# Designing a minibinder for a Bacillus thuringiensis exosporium protein

The target comes from an exosporium leader peptide-containing protein of Bacillus thuringiensis: MLDECLNAAVLNPNLIGPTLPSIPPFTLPTGVTGPNLSGTFIEVVQNGSNQTVTPADPFIFNSQPIASNITFNGSDTLTIIDSGTYTIGFYVGISITNTTTPIIISVSINGTTTGQRTMELDTTAGEISTTLIRNLVAGDNIQLINNSTGPLITSPSNGFQSLRLIIYRIF

The starting binder has 69 residues: DDDAGWDPVRVRVNIDGVEVVVEVDEANNAVIIDKDPDADVTVEVSDDEVTVTVVVDGEETVFRLRKRQ

The two are predicted to dock like this:
Amino acid sequence: MLDECLNAAVLNPNLIGPTLPSIPPFTLPTGVTGPNLSGTFIEVVQNGSNQTVTPADPFIFNSQPIASNITFNGSDTLTIIDSGTYTIGFYVGISITNTTTPIIISVSINGTTTGQRTMELDTTAGEISTTLIRNLVAGDNIQLINNSTGPLITSPSNGFQSLRLIIYRIF
Amino acid sequence: DDDAGWDPVRVRVNIDGVEVVVEVDEANNAVIIDKDPDADVTVEVSDDEVTVTVVVDGEETVFRLRKRQ
């Protein structure tokens, strides 16, 4: 029958070449196809000058964000649009002119410091970074907070990295 | 070497109530002072970086302190 001959021709690797059956449905059906693959992320940074952050105040980011599906208020607050599991990573470069010790920096969710990242630094300077995983819900507000007892001074103007916050959805 | 070691420093990490405290001394030795029993902790120390890796329920948190130049 012509239908069987057409089926045999399609199944014959010599008619299609050796590369046709080796291009499997390899990435689409086996990967995560949810919103996290469609790009839920943000990066905000602080560039251009030292920043002094008062105790209990958030750090301020001065960049245009690189973002999809997470909002930034232009200052200190990132807002989650879709509930999910997220990676949060931050970097803070503390200036050699800083005098506050210990240096204590926290990730705040809705004004709380649950899930704090705390570093006790017996000197007055350092570069602090961390990556953590958190379940977040839509409407969550995220900030980096100076949880030290005195002001912290960041330093982008001395050739060191200053401040960066990256959030992206895993699930 | 004057640049080889750390001034003594304490690193405290809290992850949703799971706490780890590490001290690093002038000889680049790290001592875990306290940790939640549910946390698996690894500490790496070099001349210019301390890395504390904490695993809780299979989720890894990496915390770094680098010397400022």

Every structure and binding effect here is computed rather than measured.

The binder's sixth strand pairs with target residues E127 to T131 through backbone hydrogen bonds. Its first strand and the adjoining loop reach target R117, E120 and R134, while its tail rests near target I96 and S155. Each design makes swaps in the parent sequence, the best binder so far, and is compared with it.

## Design 1

Is the I15E, R64L variant a stronger binder? No, it is predicted to be much weaker. In the parent, I15 on the first strand rests against target R117, and R64 on the sixth pairs its backbone with target S129. The variant has no reliable pose. Leucine can still make backbone bonds, so the cost may lie in changed charge or lost isoleucine packing.

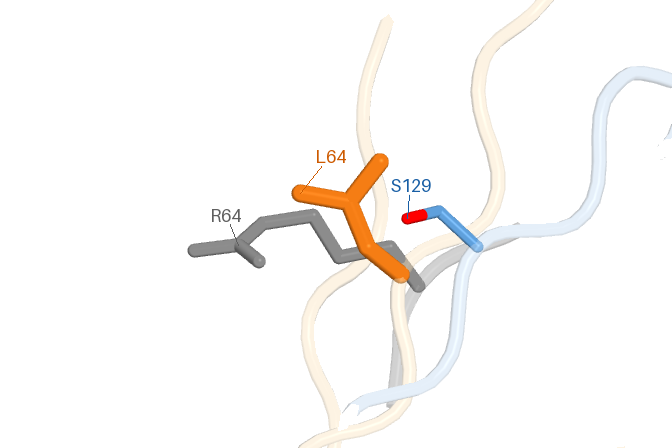
R64L beside target S129, with the old side chain gray, the new one orange and target residues blue. Each close-up shows one of several predicted models, with close polar atoms joined by dashes; the description keeps to bonds found in a majority of the models.

## Design 2

What's the verdict on D16G, K35V and T61I? Unfavourable, with weaker predicted binding. Glycine removes the binder loop's salt bridge to target R134, a plausible cost. On the sixth strand, I61 contacts target R117 and T130, whereas threonine met L132. Position 35 makes no lasting contact either way.

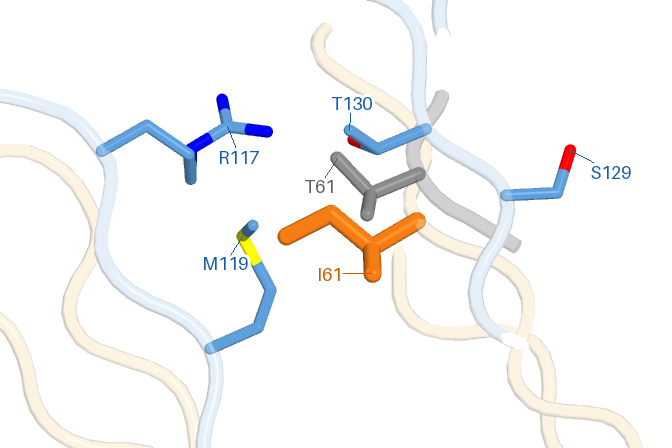
T61I near target R117, M119, S129 and T130, with the old binder overlaid on the new pose.

## Design 3

Should I worry that D16Y and F63Q might wreck binding? Yes, binding is predicted to worsen, and no dependable pose emerges. Tyrosine cannot replace the charge pairing between D16 and target R134. Polar glutamine also seems a poor substitute for F63, whose ring extends from the sixth strand onto target M119, I128 and T130.

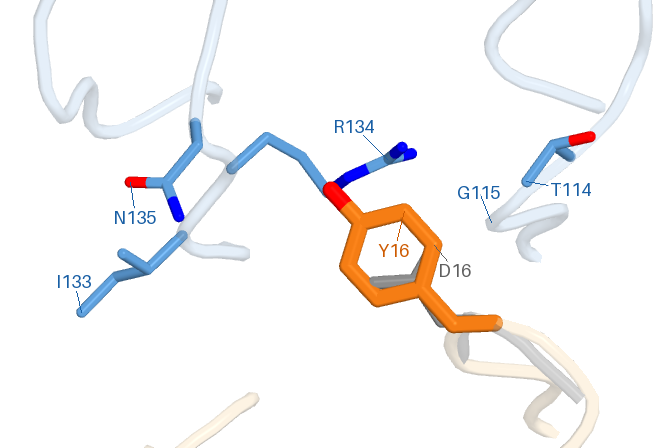
D16Y overlaid on the parent's pose, near target G115, I133 and R134.

## Design 4

Would you keep the E60L, F63K variant or drop it? Drop it; predicted binding suffers badly, and its placement is uncertain. E60, on the sixth strand, only grazes target T131. The likelier culprit is F63K, which would push a charge into the largely nonpolar patch around target M119 and I128.

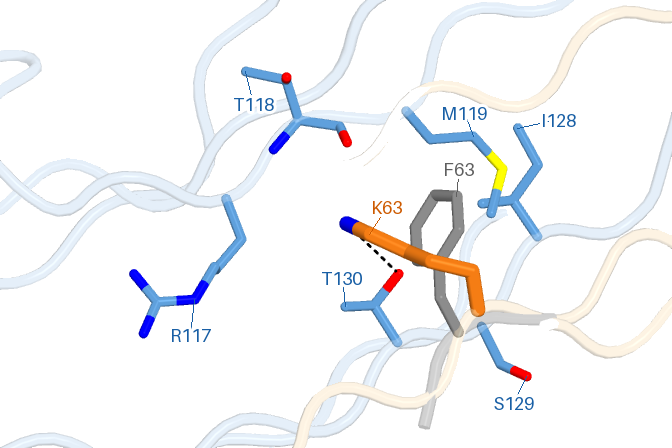
F63K near target M119, I128 and T130.

## Design 5

How would you summarise the consequence of R66K and K67N? Predicted binding is reduced, with no trustworthy pose. R66, on the sixth strand, meets target E127 through backbone pairing, packing and a salt bridge, while K67 in the tail just brushes it. Lysine keeps the charge, so arginine's broader tip may matter, or asparagine may disturb the tail.

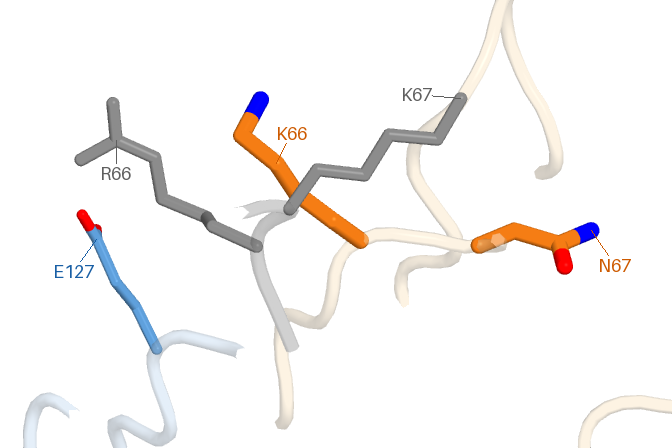
R66K and K67N beside target E127.

## Design 6

Could you help me understand how R64Y, R66H and R68V affect recognition? Recognition is expected to suffer greatly, and the binder finds no convincing position. In the parent, R64 and R66 pair with target S129 and E127. R68 lies against target G93, I94, I96 and G126 and hydrogen-bonds to S155. Valine lacks that reach and polarity, though all three swaps may contribute.

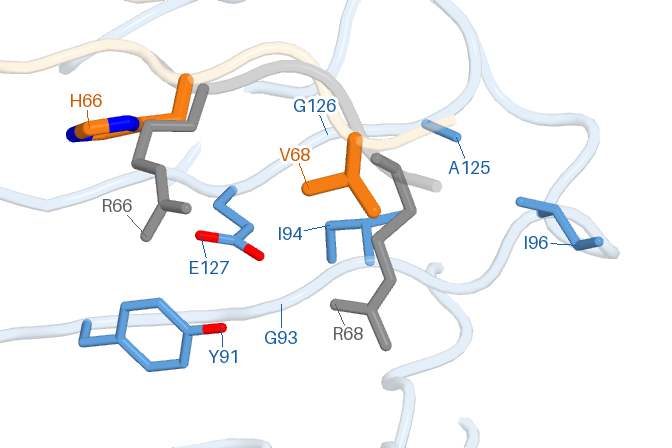
R68V and R66H near target G93, I96, G126 and E127.

## Design 7

Does the D7W, V13R variant bind more strongly? No, it is modelled as far weaker, without a clear pose. Loop residue D7 has no steady target contact, and first-strand V13 only skims target T118. The contacts explain little, though a bulky arginine might crowd the interface or repel target R117.

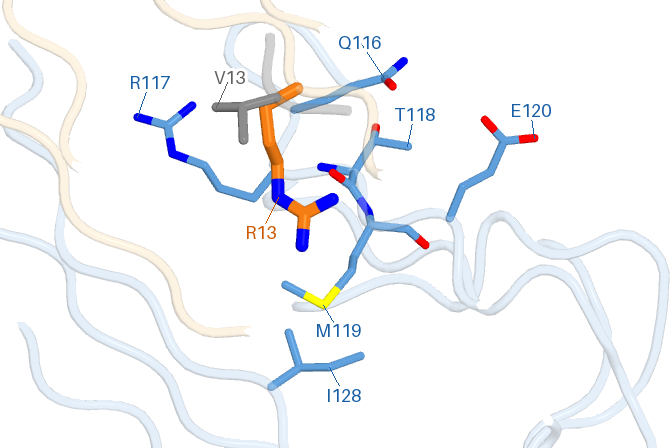
V13R overlaid on the parent's pose, near target R117, T118 and M119.

## Design 8

What's the verdict on V11A and K67Y? Very unfavourable: predicted binding falls sharply and the pose is unresolved. First-strand V11 lightly touches target M119 and E120, as K67 does E127. Such faint contacts do not explain the loss, but alanine may weaken the strand, since it favours sheets less than valine does.

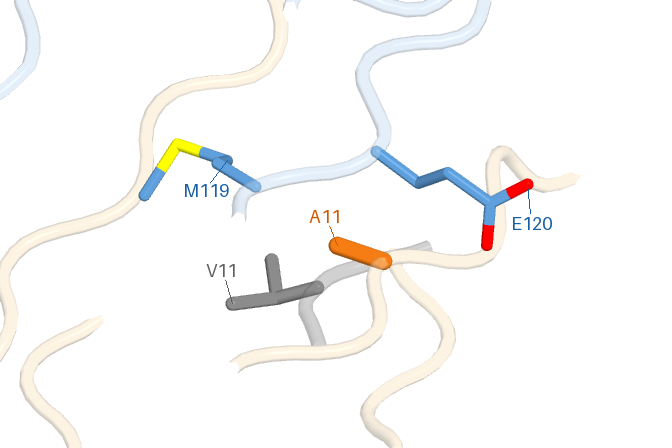
V11A overlaid on the parent's pose, beside target M119 and E120.

## Design 9

I'm worried D7F and K67I might wreck binding. Should I be? No, they seem to leave predicted binding about the same. F7 gains contact with target T131, and I67 trades a glancing touch on target E127 for packing against M119. The binder sits differently, however, so these contacts do not simply add to the old interface. The parent stays.

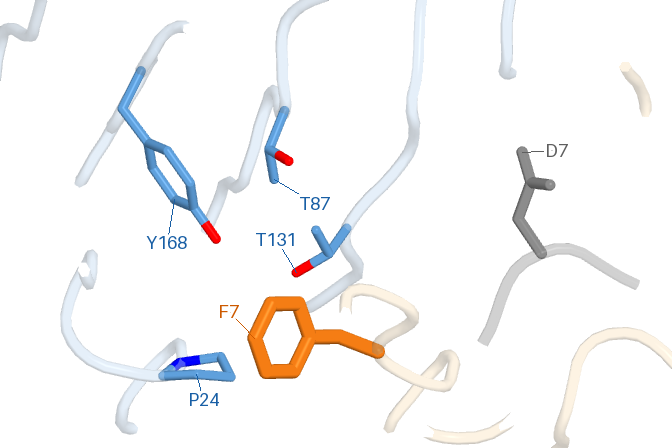
D7F near target P24, T87, T131 and Y168, with the old binder overlaid on the new pose.

## Design 10

Should we keep or drop V11D with F63Y? Drop it; computed binding is far poorer, with no credible pose. Aspartate puts a negative charge where V11 brushes target M119 and E120. Tyrosine keeps the ring of F63 but adds a hydroxyl that may be hard to bury near target M119 and I128. Either could be responsible.

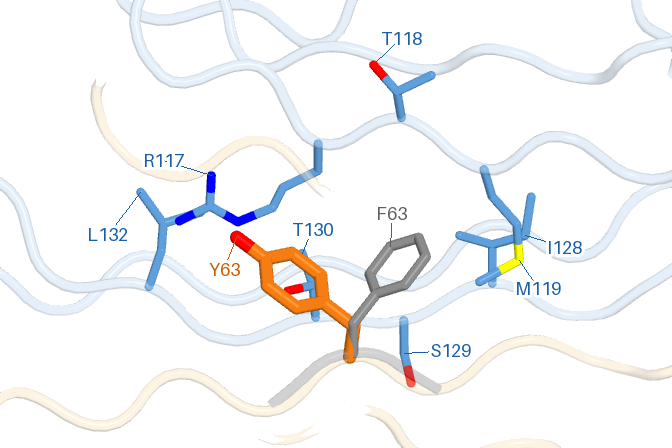
F63Y overlaid on the parent's pose, near target M119, I128, T130 and L132.

## Design 11

In brief, what do R12F, I15L and D16Y do to binding? They greatly reduce it in the prediction, leaving no reliable pose. The swaps remove the charges that join R12 to target E120 and D16 to target R134, and reshape the side chain resting on target R117. That probably loosens the first strand's hold.

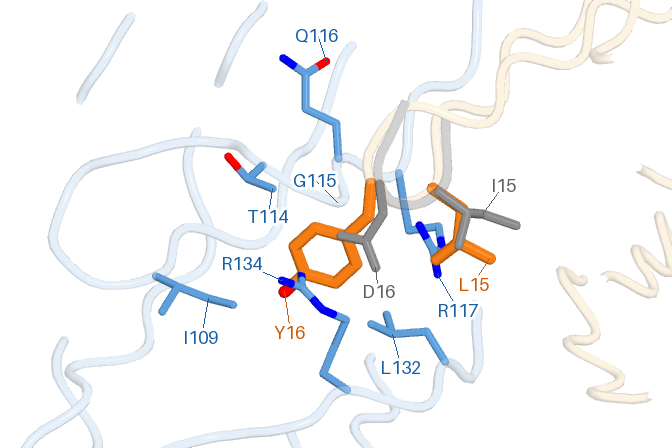
D16Y and I15L overlaid on the parent's pose, near target G115, R117, L132 and R134.

## Design 12

I wonder how well the binder recognises its target with R12Q and D16A. Predicted recognition suffers severely, and the pose is again uncertain. These smaller, neutral residues cannot form the parent's salt bridges to target E120 and R134. With I15 intact and no aromatic ring added, lost charge pairing is a reasonable suspect.

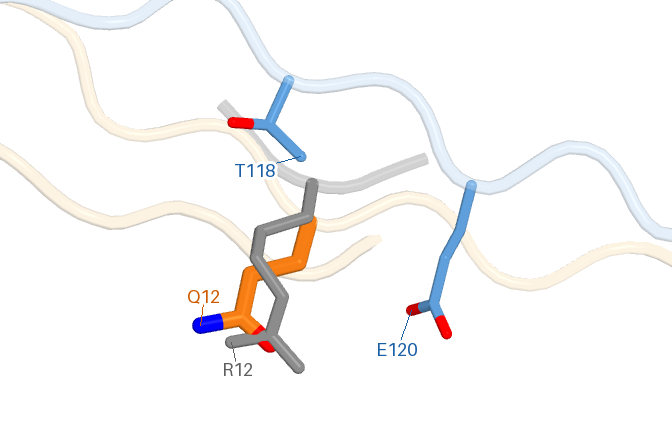
R12Q overlaid on the parent's pose, beside target T118 and E120.

## Design 13

Is the R12K, V62I variant a stronger binder? Yes, it is predicted to be stronger and becomes the parent sequence. Where R12 forms a salt bridge with target E120, K12 packs against that residue and pairs with its backbone. I62, on the sixth strand, preserves valine's backbone bonding to target T131. The salt bridge thus appears dispensable, and closer strand pairing may explain the gain, although neither swap is tested alone.

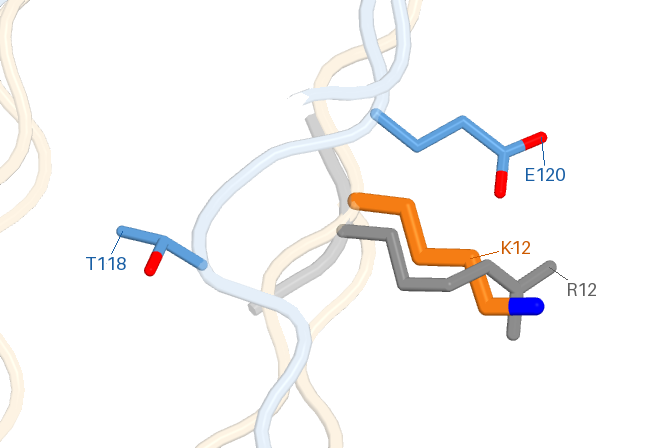
R12K beside target T118 and E120.

## Design 14

What's the verdict on R10K and E59I? Favourable: predicted binding improves, and both swaps carry forward. First-strand K10 retains arginine's backbone pairing and packing with target D122 and adds further hydrogen bonding there. I59, like the glutamate before it, only grazes target I133, though isoleucine may suit the sixth strand better. Elsewhere, R68 loses contact with target A125.

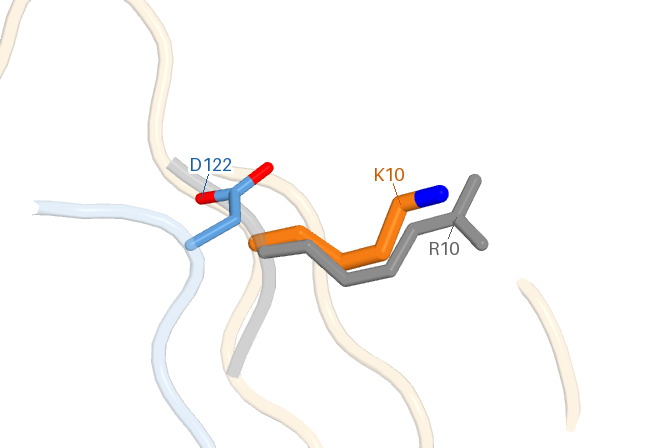
R10K beside target D122.

## Design 15

Should I fear for binding with D1S, D16T and E60D? Yes, it is predicted to worsen considerably. In this parent, D16 bonds to the backbone of target G115 and Q116 and forms salt bridges with R117 and R134. T16 keeps none of this, suggesting a lost anchor. The binder shifts: D60 bonds to target T130, but V9 leaves target T123 and K10 loses its bonds to target D122. Position 1 makes no steady contact in either design.

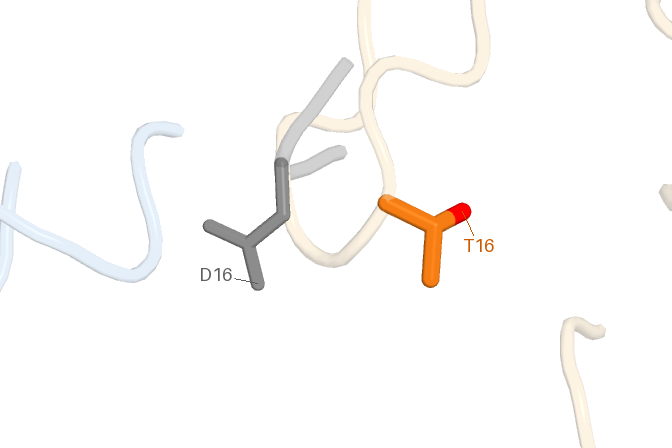
D16T, with the old binder overlaid on the new pose and no target residue close enough to draw.

## Design 16

Would you keep V13N with T61H or drop it? Drop it; modelled binding declines steeply. N13 packs against target R117 and M119, where valine only brushed T118 and M119. H61 leaves target L132 to contact M119 and hydrogen-bond to T130. The binder shifts, loosening V9 from target T123 and K10 from target D122. The new contacts apparently cannot repay the disturbed alignment.

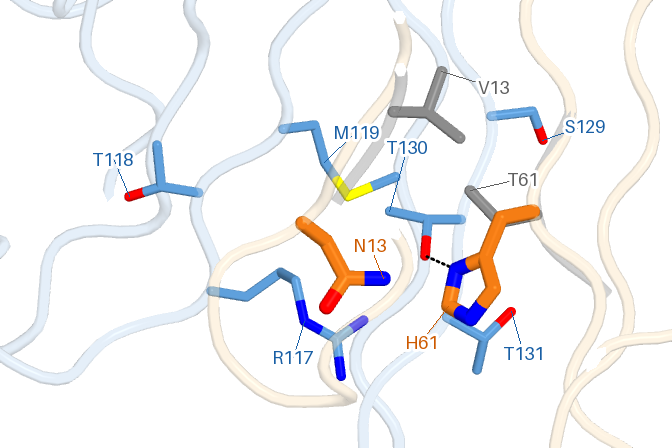
T61H and V13N near target R117, M119 and T130, with the old binder overlaid on the new pose.

## Design 17

Can you sum up the effect of K10Y and R68L? Predicted binding is greatly reduced. Y10 still pairs with and packs against target D122, but loses lysine's extra bonding. L68 touches only target I96, giving up arginine's wider packing and its hydrogen bonds to target S155 and P156. The pose shifts, bringing binder E49 near the like-charged target E127. Losing the tail's anchor is a plausible cause.

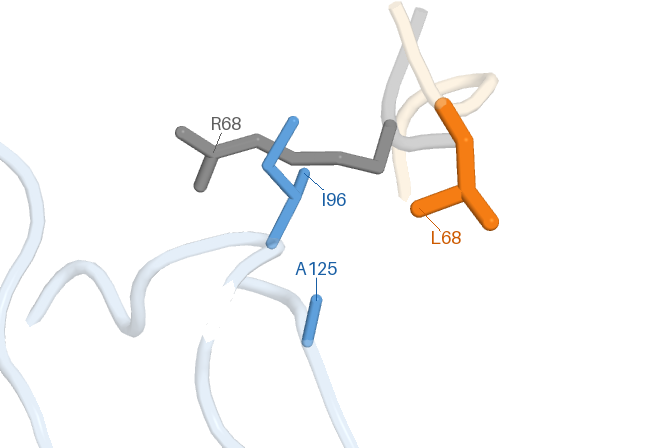
R68L near target I96 and A125, with the old binder overlaid on the new pose.

## Design 18

How do D16E and L65V affect recognition of the target? It is expected to suffer greatly. E16 keeps the salt bridges to target R117 and R134 but loses the backbone pairing with G115 and Q116. On the sixth strand, V65 contacts target M119 and L121, whereas leucine reached L121 and G126. Preserving charge and hydrophobicity is apparently insufficient, and side-chain length may matter at either position.

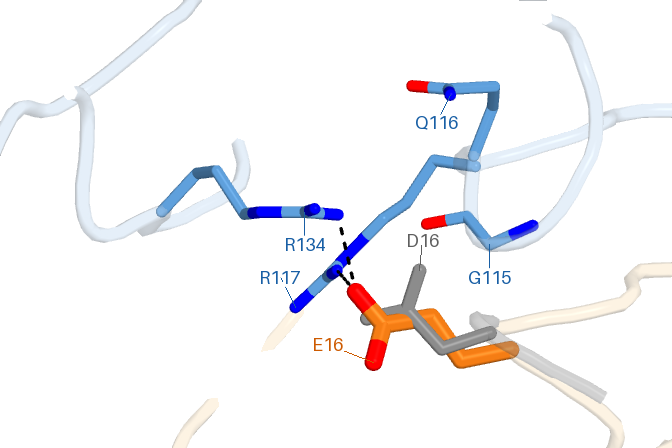
D16E near target G115, Q116, R117 and R134.

## Design 19

Is the V9I, V11I, T61S variant a stronger binder? Yes, it is predicted to be stronger, and all three swaps are kept. On the first strand, I9 and I11 maintain the valines' contacts with target T123 and L121, perhaps filling the space better. S61 only brushes target T131 and L132, while F63 now packs against L132, possibly using the room that threonine leaves. R68 gains contact with target I94, and K10 loses its packing on target D122.

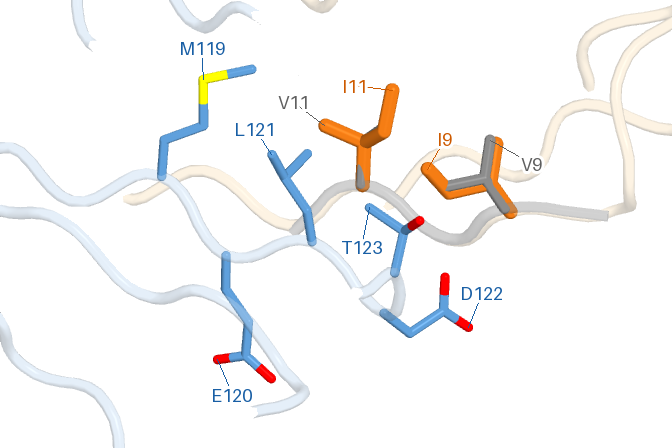
V11I and V9I near target L121, D122 and T123.

## What the target wants

Design 19 is the best overall, with a confidently modelled interface and far better predicted binding than the start: DDDAGWDPIKIKVNIDGVEVVVEVDEANNAVIIDKDPDADVTVEVSDDEVTVTVVVDGIESIFRLRKRQ

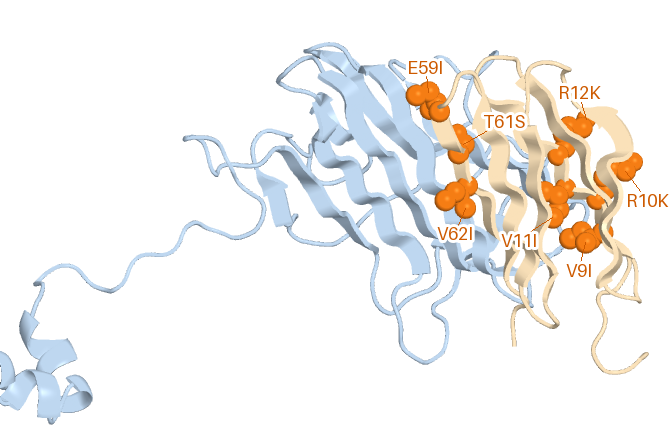
The final complex, with the target pale blue, the binder pale orange and changed side chains as orange spheres.

The predictions favour a binder that pairs backbones along two stretches of the target. Binder positions 10, 12 and 14 meet target D122, E120 and T118, while 62, 64 and 66 meet target T131, S129 and E127. Because swaps always come in groups, individual preferences remain inferences.

The favoured side chains are lysine at 10 and 12, and isoleucine at 9, 11, 15, 59 and 62. F63 covers target M119, T130 and L132, with a small serine nearby at 61, and L65 reaches target L121 and G126. D16 anchors one end against target R117 and R134, and R68 anchors the other between target I96 and S155.

The predictions argue against replacing D16, even with glutamate, or trading R68 for a short nonpolar residue. They also disfavour polar groups at 13 or 63, a small or acidic residue at 11, extra bulk at 61, shortening L65, and replacing R64 or R66.